Editing a minibinder against Mucilaginibacter TonB

The target is the energy transducer TonB from Mucilaginibacter.

Target sequence: MLKYLLIFFCVIGCSQVKAQSTANDPARDEFIDDMAKFAKKQSFVQEIPRFKGGAGDLYDYLQSHIIYPPEARKEQLSAQVFVSFLIDWKTGLPKEVKIVQSSNKIFEAETLRLIKAMPAWTPAKQNGTSVGMILTIPVYFHLD

Starting binder sequence: MKGPWVIIGVGYDPEKKKLIGNISLFDKKTFETIAIFNFYLDSKENIEIFIKLAKRAMELASQ

Structure prediction before any mutation:
């Protein structure tokens, strides 16, 4: 089961994602509307894995623990990297860490290190039972 | 960067014996939840729809 989930995210990464939006609010609203129409047919409750106090703590952890690659700093390179990992249902630790998509390979090693070093998460739950979940998140590298 | 921060998840519902796709959007400044969506990935069609939505979420997060 988890093997096929990891293959699933590899397929997403291989198809390459383009950053084309110049009008964020309308595109975001349209996306939310499309998702709501699809999700309306599949109502259920799912607790996703939580890092400390939630999304803000996760973002702060990532941004504060980045060790900017020296060559990237020297060349003033920026990037975003999408990384996938399993949150283990027993330990809450990240496993099976893989790069899904990156705009510059120089940042991939640091992204892997950053995710592998995370402390334990609160695992996902379904009806009170802890379950494993594979997450994909963006990690942003910028000098400003 | 003005796009939302995103989390894309794939999990399992042991009671329904079905895979679940999740897309969660957060405000990048406040980190308040904008939206959380759950999808059963129980058919080829639903999987394909989820992949397309996940790619669009990644595009939004790349702004």
């Amino acid at each position: 089961m988890l093997k096929y989930l990891l293959i699933f995210f590899c397929v997403i990464g291989c198809s390459q994602v383009k950053a084309q939006s110049t009008a964020n609010d309308p595109a975001r609203d349209e996306f939310i509307d499309d998702m709501a129409k699809f999700a309306k047919k599949q109502s259920f409750v799912q607790e996703i894995p939580r890092f400390k106090g939630g999304a803000g703590d996760l973002y702060d952890y990532l941004q504060s623990h980045i060790i900017y690659p020296p060559e990237a700093r020297k060349e003033q390179l920026s990037a975003q990297v999408f990384v996938s990992f399993l949150i283990d249902w027993k330990t809450g630790l990240p496993k099976e860490v893989k790069i899904v998509q990156s705009s510059n390979k120089i940042f991939e090693a640091e992204t892997l290190r950053l995710i592998k070093a995370m402390p334990a998460w609160t695992p996902a739950k379904q009806n009170g039972t802890s379950v494993g979940m594979i997450l994909t998140i963006p990690v942003y590298f910028h000098l400003d | 960067m003005k796009g939302p921060w995103v989390i894309i998840g794939v999990g399992y519902d042991p009671e329904k014996k079905k895979l679940i796709g999740n897309i969660s959007l957060f405000d990048k400044k406040t980190f308040e939840t904008i939206a959380i969506f759950n999808f059963y990935l129980d058919s080829k069609e639903n999987i394909e729809i989820f992949i397309k939505l996940a790619k669009r979420a990644m595009e939004l997060a790349s702004q």

All structures and binding effects described here are predicted by computation, and none has been measured in the laboratory.

The first candidate makes the edit I34L in the binder's third strand, where the isoleucine only grazes target I32. The edit is predicted to be neutral, and the starting sequence remains the working design. The leucine lies loosely near target K18 and R28, and the pose shifts, bringing binder A35 against target I32 and parting the binder from target M1 and L5. This position seems too peripheral for the branching of its side chain to matter much.

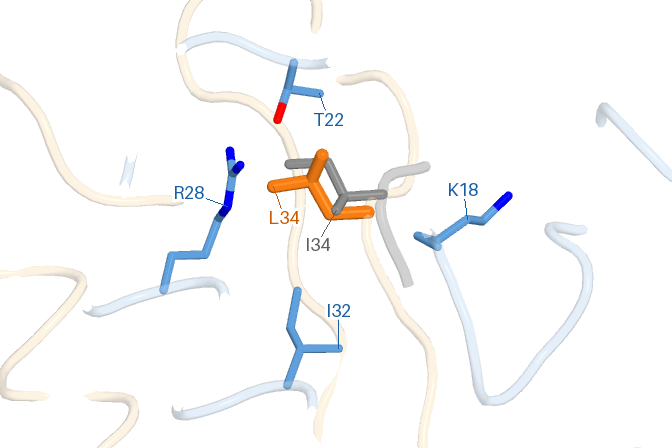
I34L is shown with target K18, T22, R28 and I32, with the old side chain in gray, the new one in orange and target residues in blue. Dashes in these pictures mark polar contacts in a single prediction; the description keeps to bonds found in a majority of the models.

Next comes V10K, in the first strand. The valine packs against target L5 and F8, and its backbone hydrogen-bonds to that of target I134. The predicted effect is positive, and V10K enters the working design. The lysine keeps the backbone bond but gives up the packing. Other contacts with target M1 and F8 also disappear, while binder I7 gains target I48. A charged side chain may discourage association with the target's greasy N-terminal segment and favor a better fit elsewhere, though the lysine has no new partner that would explain the gain directly.

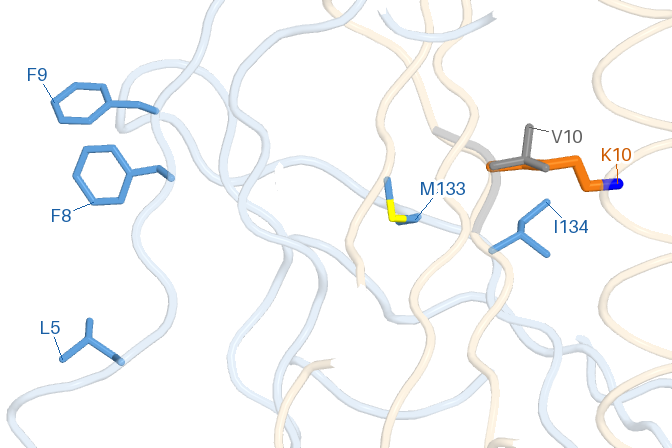
V10K is shown with target L5, F8, F9, M133 and I134.

The next candidate combines I8L, D13N and F31Y. In the first strand, binder I8 pairs its backbone with target T136, and D13 touches and hydrogen-bonds to target Q126. Binder F31, in a loop, rests on the target helix at A55, G56 and Y59. Together the edits are predicted to destabilize the complex, and they are dropped. L8 keeps the backbone pairing and adds packing on T136, but N13 loses the hydrogen bond, Y31 loses A55, and binder I7 comes off target I48. Asparagine is a weaker acceptor than aspartate, and a hydroxyl may crowd the ring's seat on the helix, so either edit could contribute.

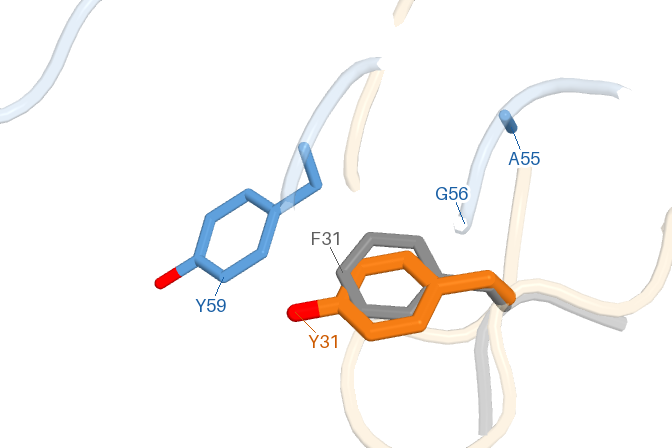
F31Y is shown with target A55, G56 and Y59.

E15H changes a binder loop residue that hydrogen-bonds to target N127. The predicted effect is neutral, so the glutamate stays. Histidine packs against N127 without the hydrogen bond. A polar bond between loops probably competes with water and is worth little more than the contact that replaces it.

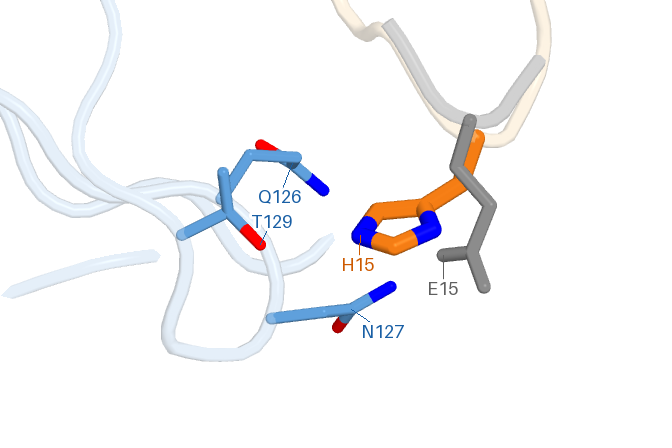
E15H is shown with target Q126, N127 and T129.

Near the binder's N-terminus, K2P replaces a lysine that only brushes target D25. Predicted stability is unchanged, and the edit is not kept. Proline is just as loosely associated with D25, which suggests that the opposite charges were contributing little.

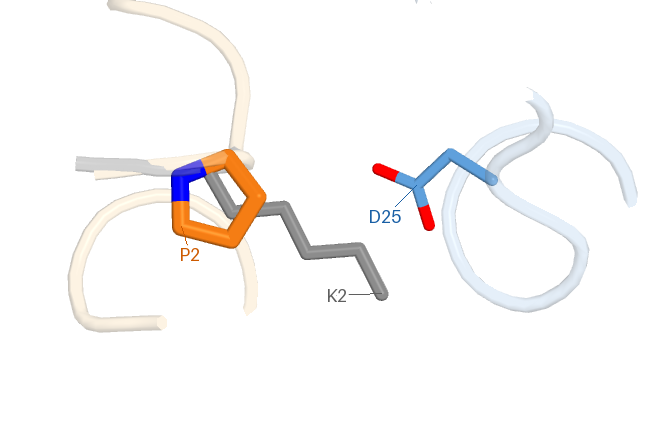
K2P is shown with target D25.

I36T, N38S and L53M are tried together. In the third strand, binder I36 has only marginal contact with target Q16, while N38 packs on target F44 and Q46 and hydrogen-bonds to the F44 backbone. L53, in the binder's helix, sits against target F31, M35 and F38. The combination is predicted to be neutral and is set aside. T36 packs on Q16 and pairs with its backbone, and S38 keeps F44 while forming hydrogen bonds with target S15 and Q46. M53 loses F38, however, and binder F37 and F39 lose target A39. New polar contacts may be offsetting poorer packing on the target helix.

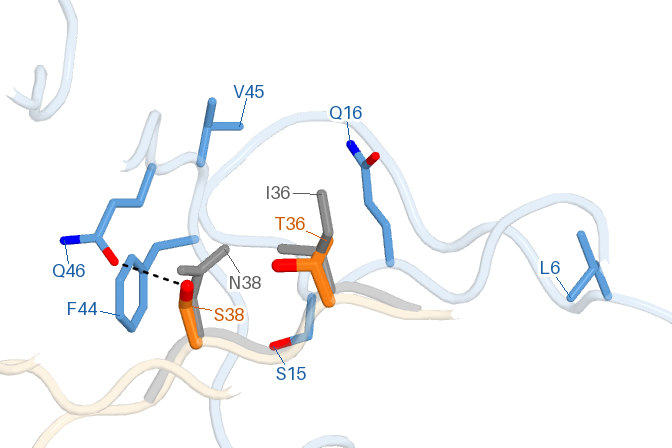
N38S and I36T are shown with target L6, S15, Q16, F44, V45 and Q46.

W5F alters a first-strand residue lodged between A55, L58 and Y59 of a target helix and P138 and Y140 of a target strand. This edit is predicted to stabilize the complex and is carried forward. Phenylalanine reaches all the same residues, and binder K28 gains a hydrogen bond to target Y140. The smaller ring likely fills this hydrophobic site well enough while letting its neighbors settle closer.

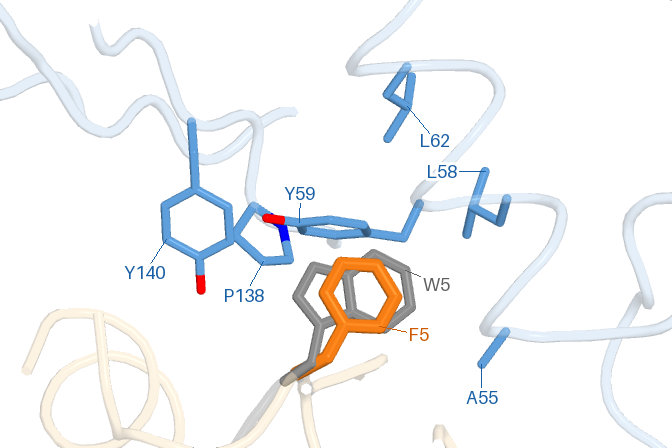
W5F is shown with target A55, L58, Y59, L62, P138 and Y140.

N38S now appears alone, replacing the asparagine that packs on target F44 and Q46 and bonds to the F44 backbone. It is predicted to be neutral, and the working design retains N38. Serine keeps only the packing on F44, so the asparagine's other contacts with this loop appear dispensable.

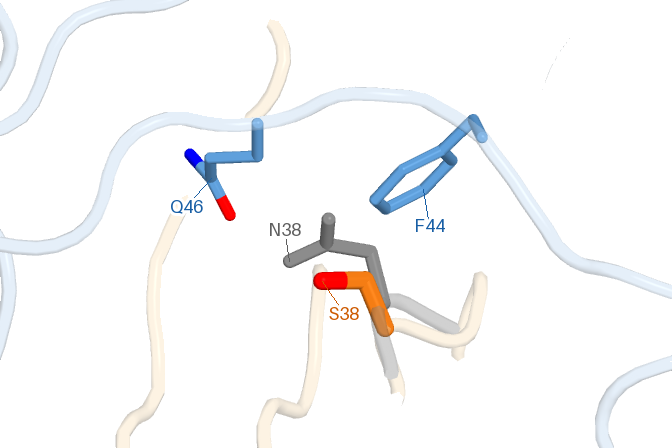
N38S is shown with target F44 and Q46.

M1Q edits the binder's first residue, which leans on target Y140. The predicted effect is neither positive nor negative, and the methionine stays. Glutamine finds no lasting contact with the target. A chain end is often mobile, which may be why losing this packing costs nothing evident.

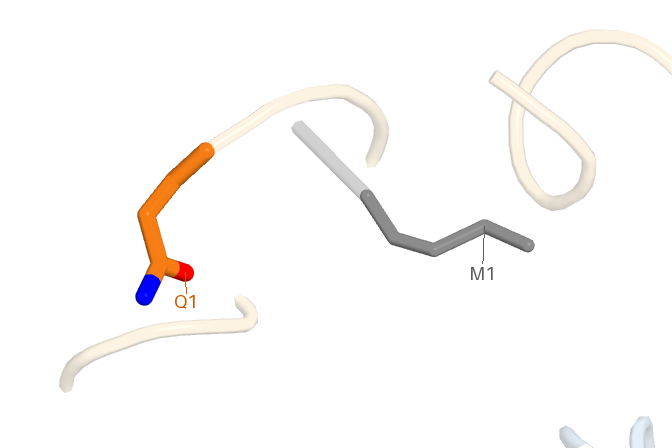
M1Q is shown with the old binder laid onto the new pose and no target residue close enough to draw.

The following candidate joins M1Q with N22Y and A61G. Binder M1 touches target Y140, and N22, in the second strand, touches target I48. A61, near the end of the helix, packs on target F82 and makes a backbone hydrogen bond to Y140. The set is predicted to be deleterious and is discarded. Q1 again has no steady partner, and Y22 keeps I48 and adds target M133. G61 keeps the hydrogen bond but loses F82, and binder M58 loses target Q101. Since M1Q alone is neutral, the other edits are the likelier causes. Glycine removes a packing methyl group and tends to loosen a helix, but a cost from the bulky tyrosine cannot be excluded.

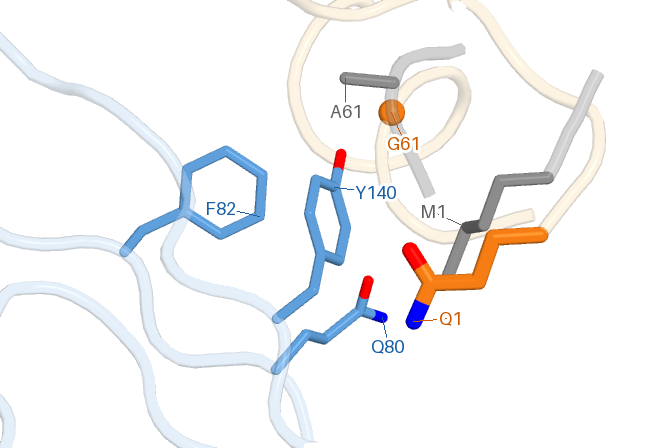
A61G and M1Q are shown with target Q80, F82 and Y140.

V6I, I20L and M58I form the next candidate. Binder V6, in the first strand, lightly touches target F82, T136, I137 and P138. I20, in the second, packs on target F44, and M58, in the helix, reaches target F82 and Q101. The predicted effect is negative, and the working design stands. I6 packs on F82, but L20 leaves F44 and I58 no longer reaches Q101. Along the helix, binder N46, L60 and A61 lose target F38, F31 and F82, respectively. A shorter, β-branched residue at 58 or added bulk at 6 might unseat the helix, though no edit is isolated here.

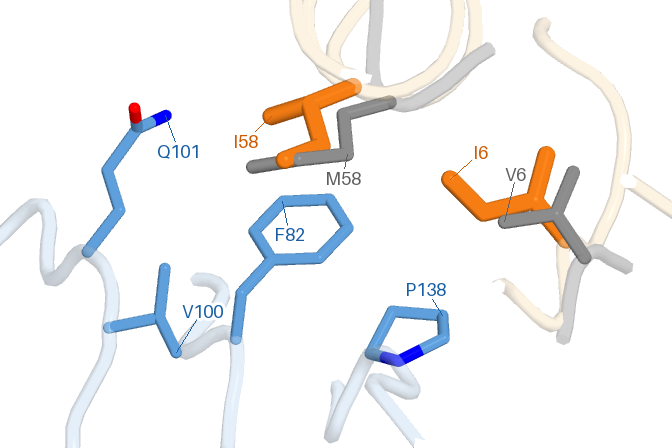
V6I and M58I are shown with target F82, V100, Q101 and P138.

R56T replaces a helix arginine that packs on target F31 and D34 and forms a salt bridge with D34. The edit is predicted to be neutral and is not adopted. Threonine keeps only F31, while binder Y40 picks up target Q42. The salt bridge is probably exposed enough to water that it adds little.

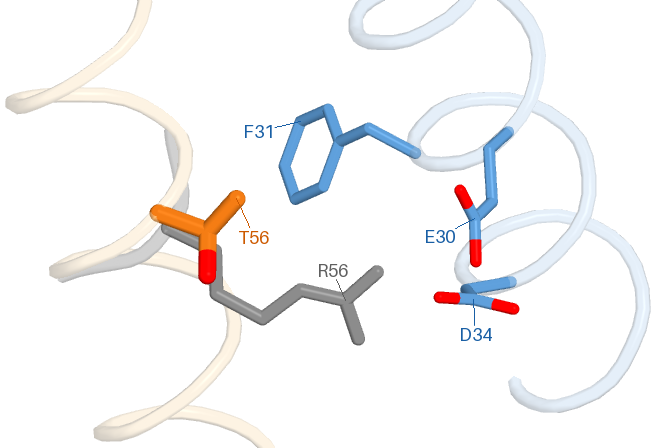
R56T is shown with target E30, F31 and D34.

Another candidate carries F37I, N38P and Q63H. Binder F37, in the third strand, covers target I32, M35, A36 and A39. N38 contacts target F44 and Q46, with a hydrogen bond to the F44 backbone, and the terminal Q63 skims target D25. No change in stability is predicted, and none of these edits is kept. I37 retains M35 and A39, P38 packs on F44 and Q46 without the bond, and H63 has no steady contact. Nearby, binder I20 moves from target F44 to Q126 and M133, E15 switches its hydrogen bond from target N127 to T129, and D13 loses its bond to Q126. These loop contacts seem exchangeable, and position 37 apparently does not need a ring.

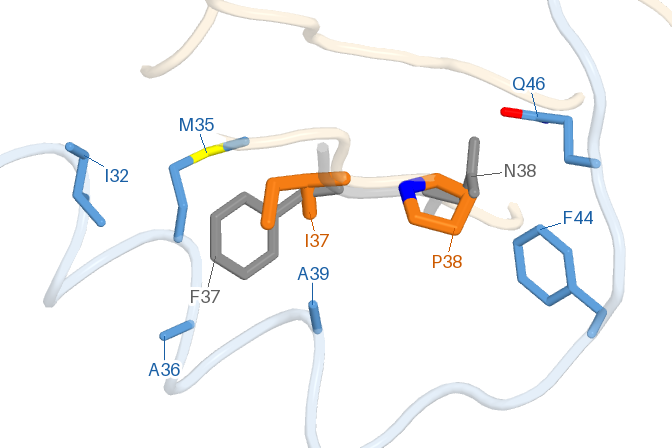
F37I and N38P are shown with target I32, M35, A36, A39, F44 and Q46.

S62A, at the end of the binder's helix, edits a serine that hydrogen-bonds to target Q80 through both backbone and side chain. The predicted effect is neutral, leaving S62 in place. Alanine preserves the backbone bond, so the hydroxyl seems optional.

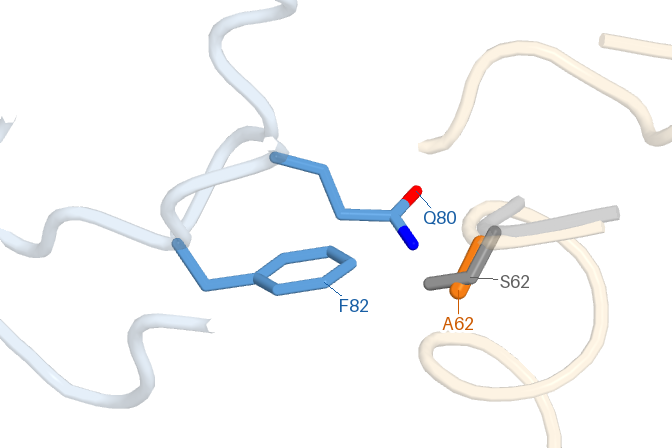
S62A is shown with target Q80 and F82.

M1Q and I8L return alongside F37Y. The old binder residues touch target Y140, pair with the target T136 backbone and cover target I32, M35, A36 and A39, respectively. This candidate is predicted to be neutral and is passed over. Q1 is free of the target, L8 keeps its pairing and packs on T136, and Y37 loses only I32. Binder S62 also loses its backbone bond to target Q80. The tolerance of I8L here hints that D13N or F31Y was behind the earlier loss.

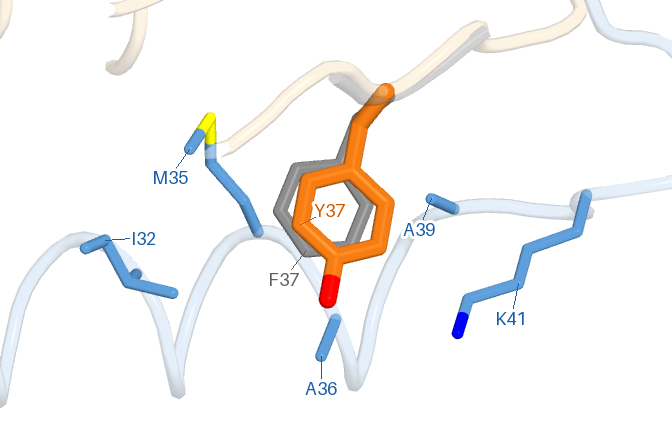
F37Y is shown with target I32, M35, A36, A39 and K41.

L25W changes a second-strand leucine that packs on target F31. The edit is predicted to be strongly deleterious and is rejected. Tryptophan touches target R28 as well as F31, but binder I23 loses target F31, and binder I34 and L60 both lose R28. The large ring probably wedges into a site already shared by several side chains and pushes them off the target helix.

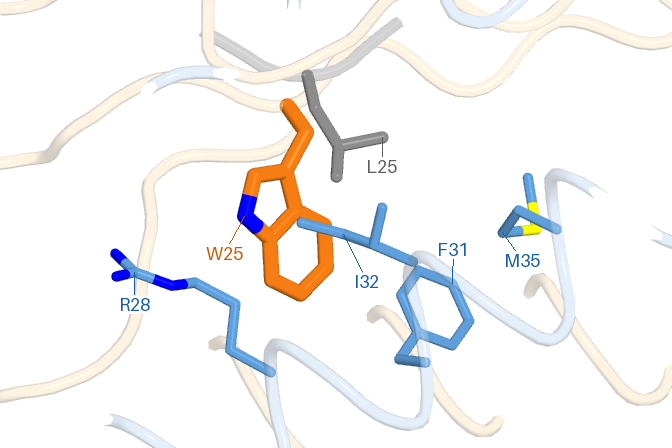
L25W is shown with target R28, F31, I32 and M35.

I20T, I34L and F37Q are combined next. Binder I20 packs on target F44, I34 on target R28, and F37 on target I32, M35, A36 and A39. The combination is predicted to be beneficial and becomes the working design. T20 keeps F44 and adds a hydrogen bond to target Q46, which also gains bonds from binder N38 and the G21 backbone. L34 makes only glancing contacts, and Q37 retains M35 and A39. Threonine is β-branched like isoleucine but carries a hydroxyl, so the polar network around Q46 is a plausible source of the gain. I34L was neutral alone on the starting design, but the contributions cannot be separated here.

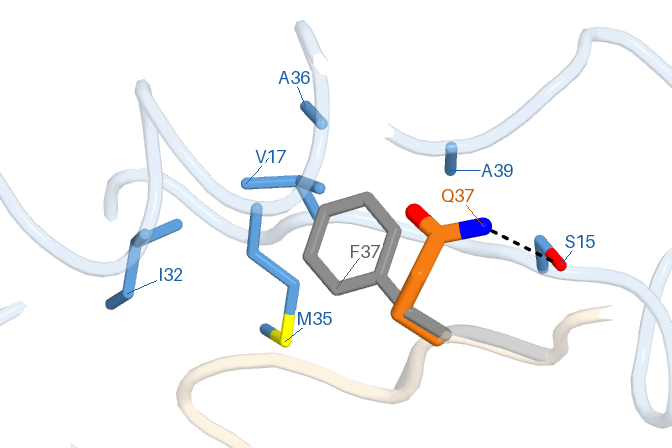
F37Q is shown with target S15, V17, I32, M35, A36 and A39.

Y40I replaces a third-strand tyrosine that lies against target F44. The edit is predicted to be neutral, and Y40 stays. Isoleucine also packs on F44, and binder T20 gains a hydrogen bond to target Q126. An aliphatic surface seems to serve as well as a ring here.

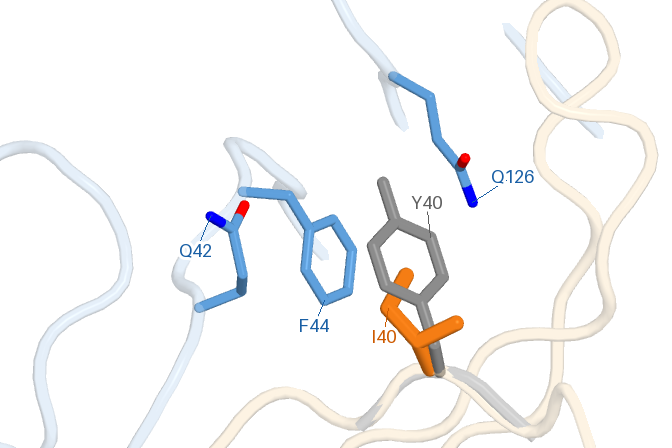
Y40I is shown with target Q42, F44 and Q126.

The best design overall carries W5F, V10K, I20T, I34L and F37Q. It is predicted to form a far more favorable complex than the starting binder, with a confidently modelled interface.

Final binder sequence: MKGPFVIIGKGYDPEKKKLTGNISLFDKKTFETLAIQNFYLDSKENIEIFIKLAKRAMELASQ

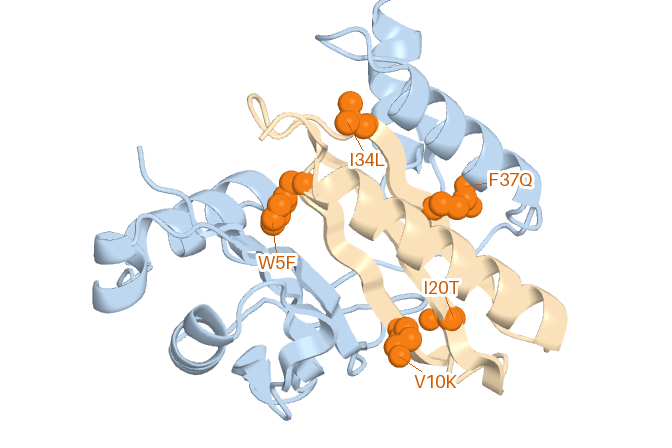
The whole final complex is shown with the target in pale blue, the binder in pale orange and the side chains that differ from the start as orange spheres.

The predictions favor a binder that pairs its first strand with target I134 and T136 through the backbone at positions 10 and 8, with lysine preferred to valine at 10. Hydrophobic side chains at binder positions 23, 25, 39, 53, 57 and 60 cover the target helix around F31 and M35, although most of these were never varied. Leucine suits 25, where tryptophan is the clearest thing to avoid. Phenylalanine is preferred to tryptophan at 5, between target Y59 and Y140, and binder F31 covers the adjoining helix surface.

Beside target F44 and Q46, the favored combination has a small, branched hydrogen-bonding residue at 20, together with glutamine at 37. Methionine at 58 and alanine at 61 hold the binder's helix against target F82. These are worth keeping, as are binder V6, D13, N22 and F31, with the caution that their replacements were predicted to be deleterious only in combinations. Binder positions 1, 2, 15, 34, 38, 40, 56 and 62 tolerate the edits tried, and the predictions attach little value to the salt bridge at 56 or the side-chain hydrogen bonds at 15 and 62.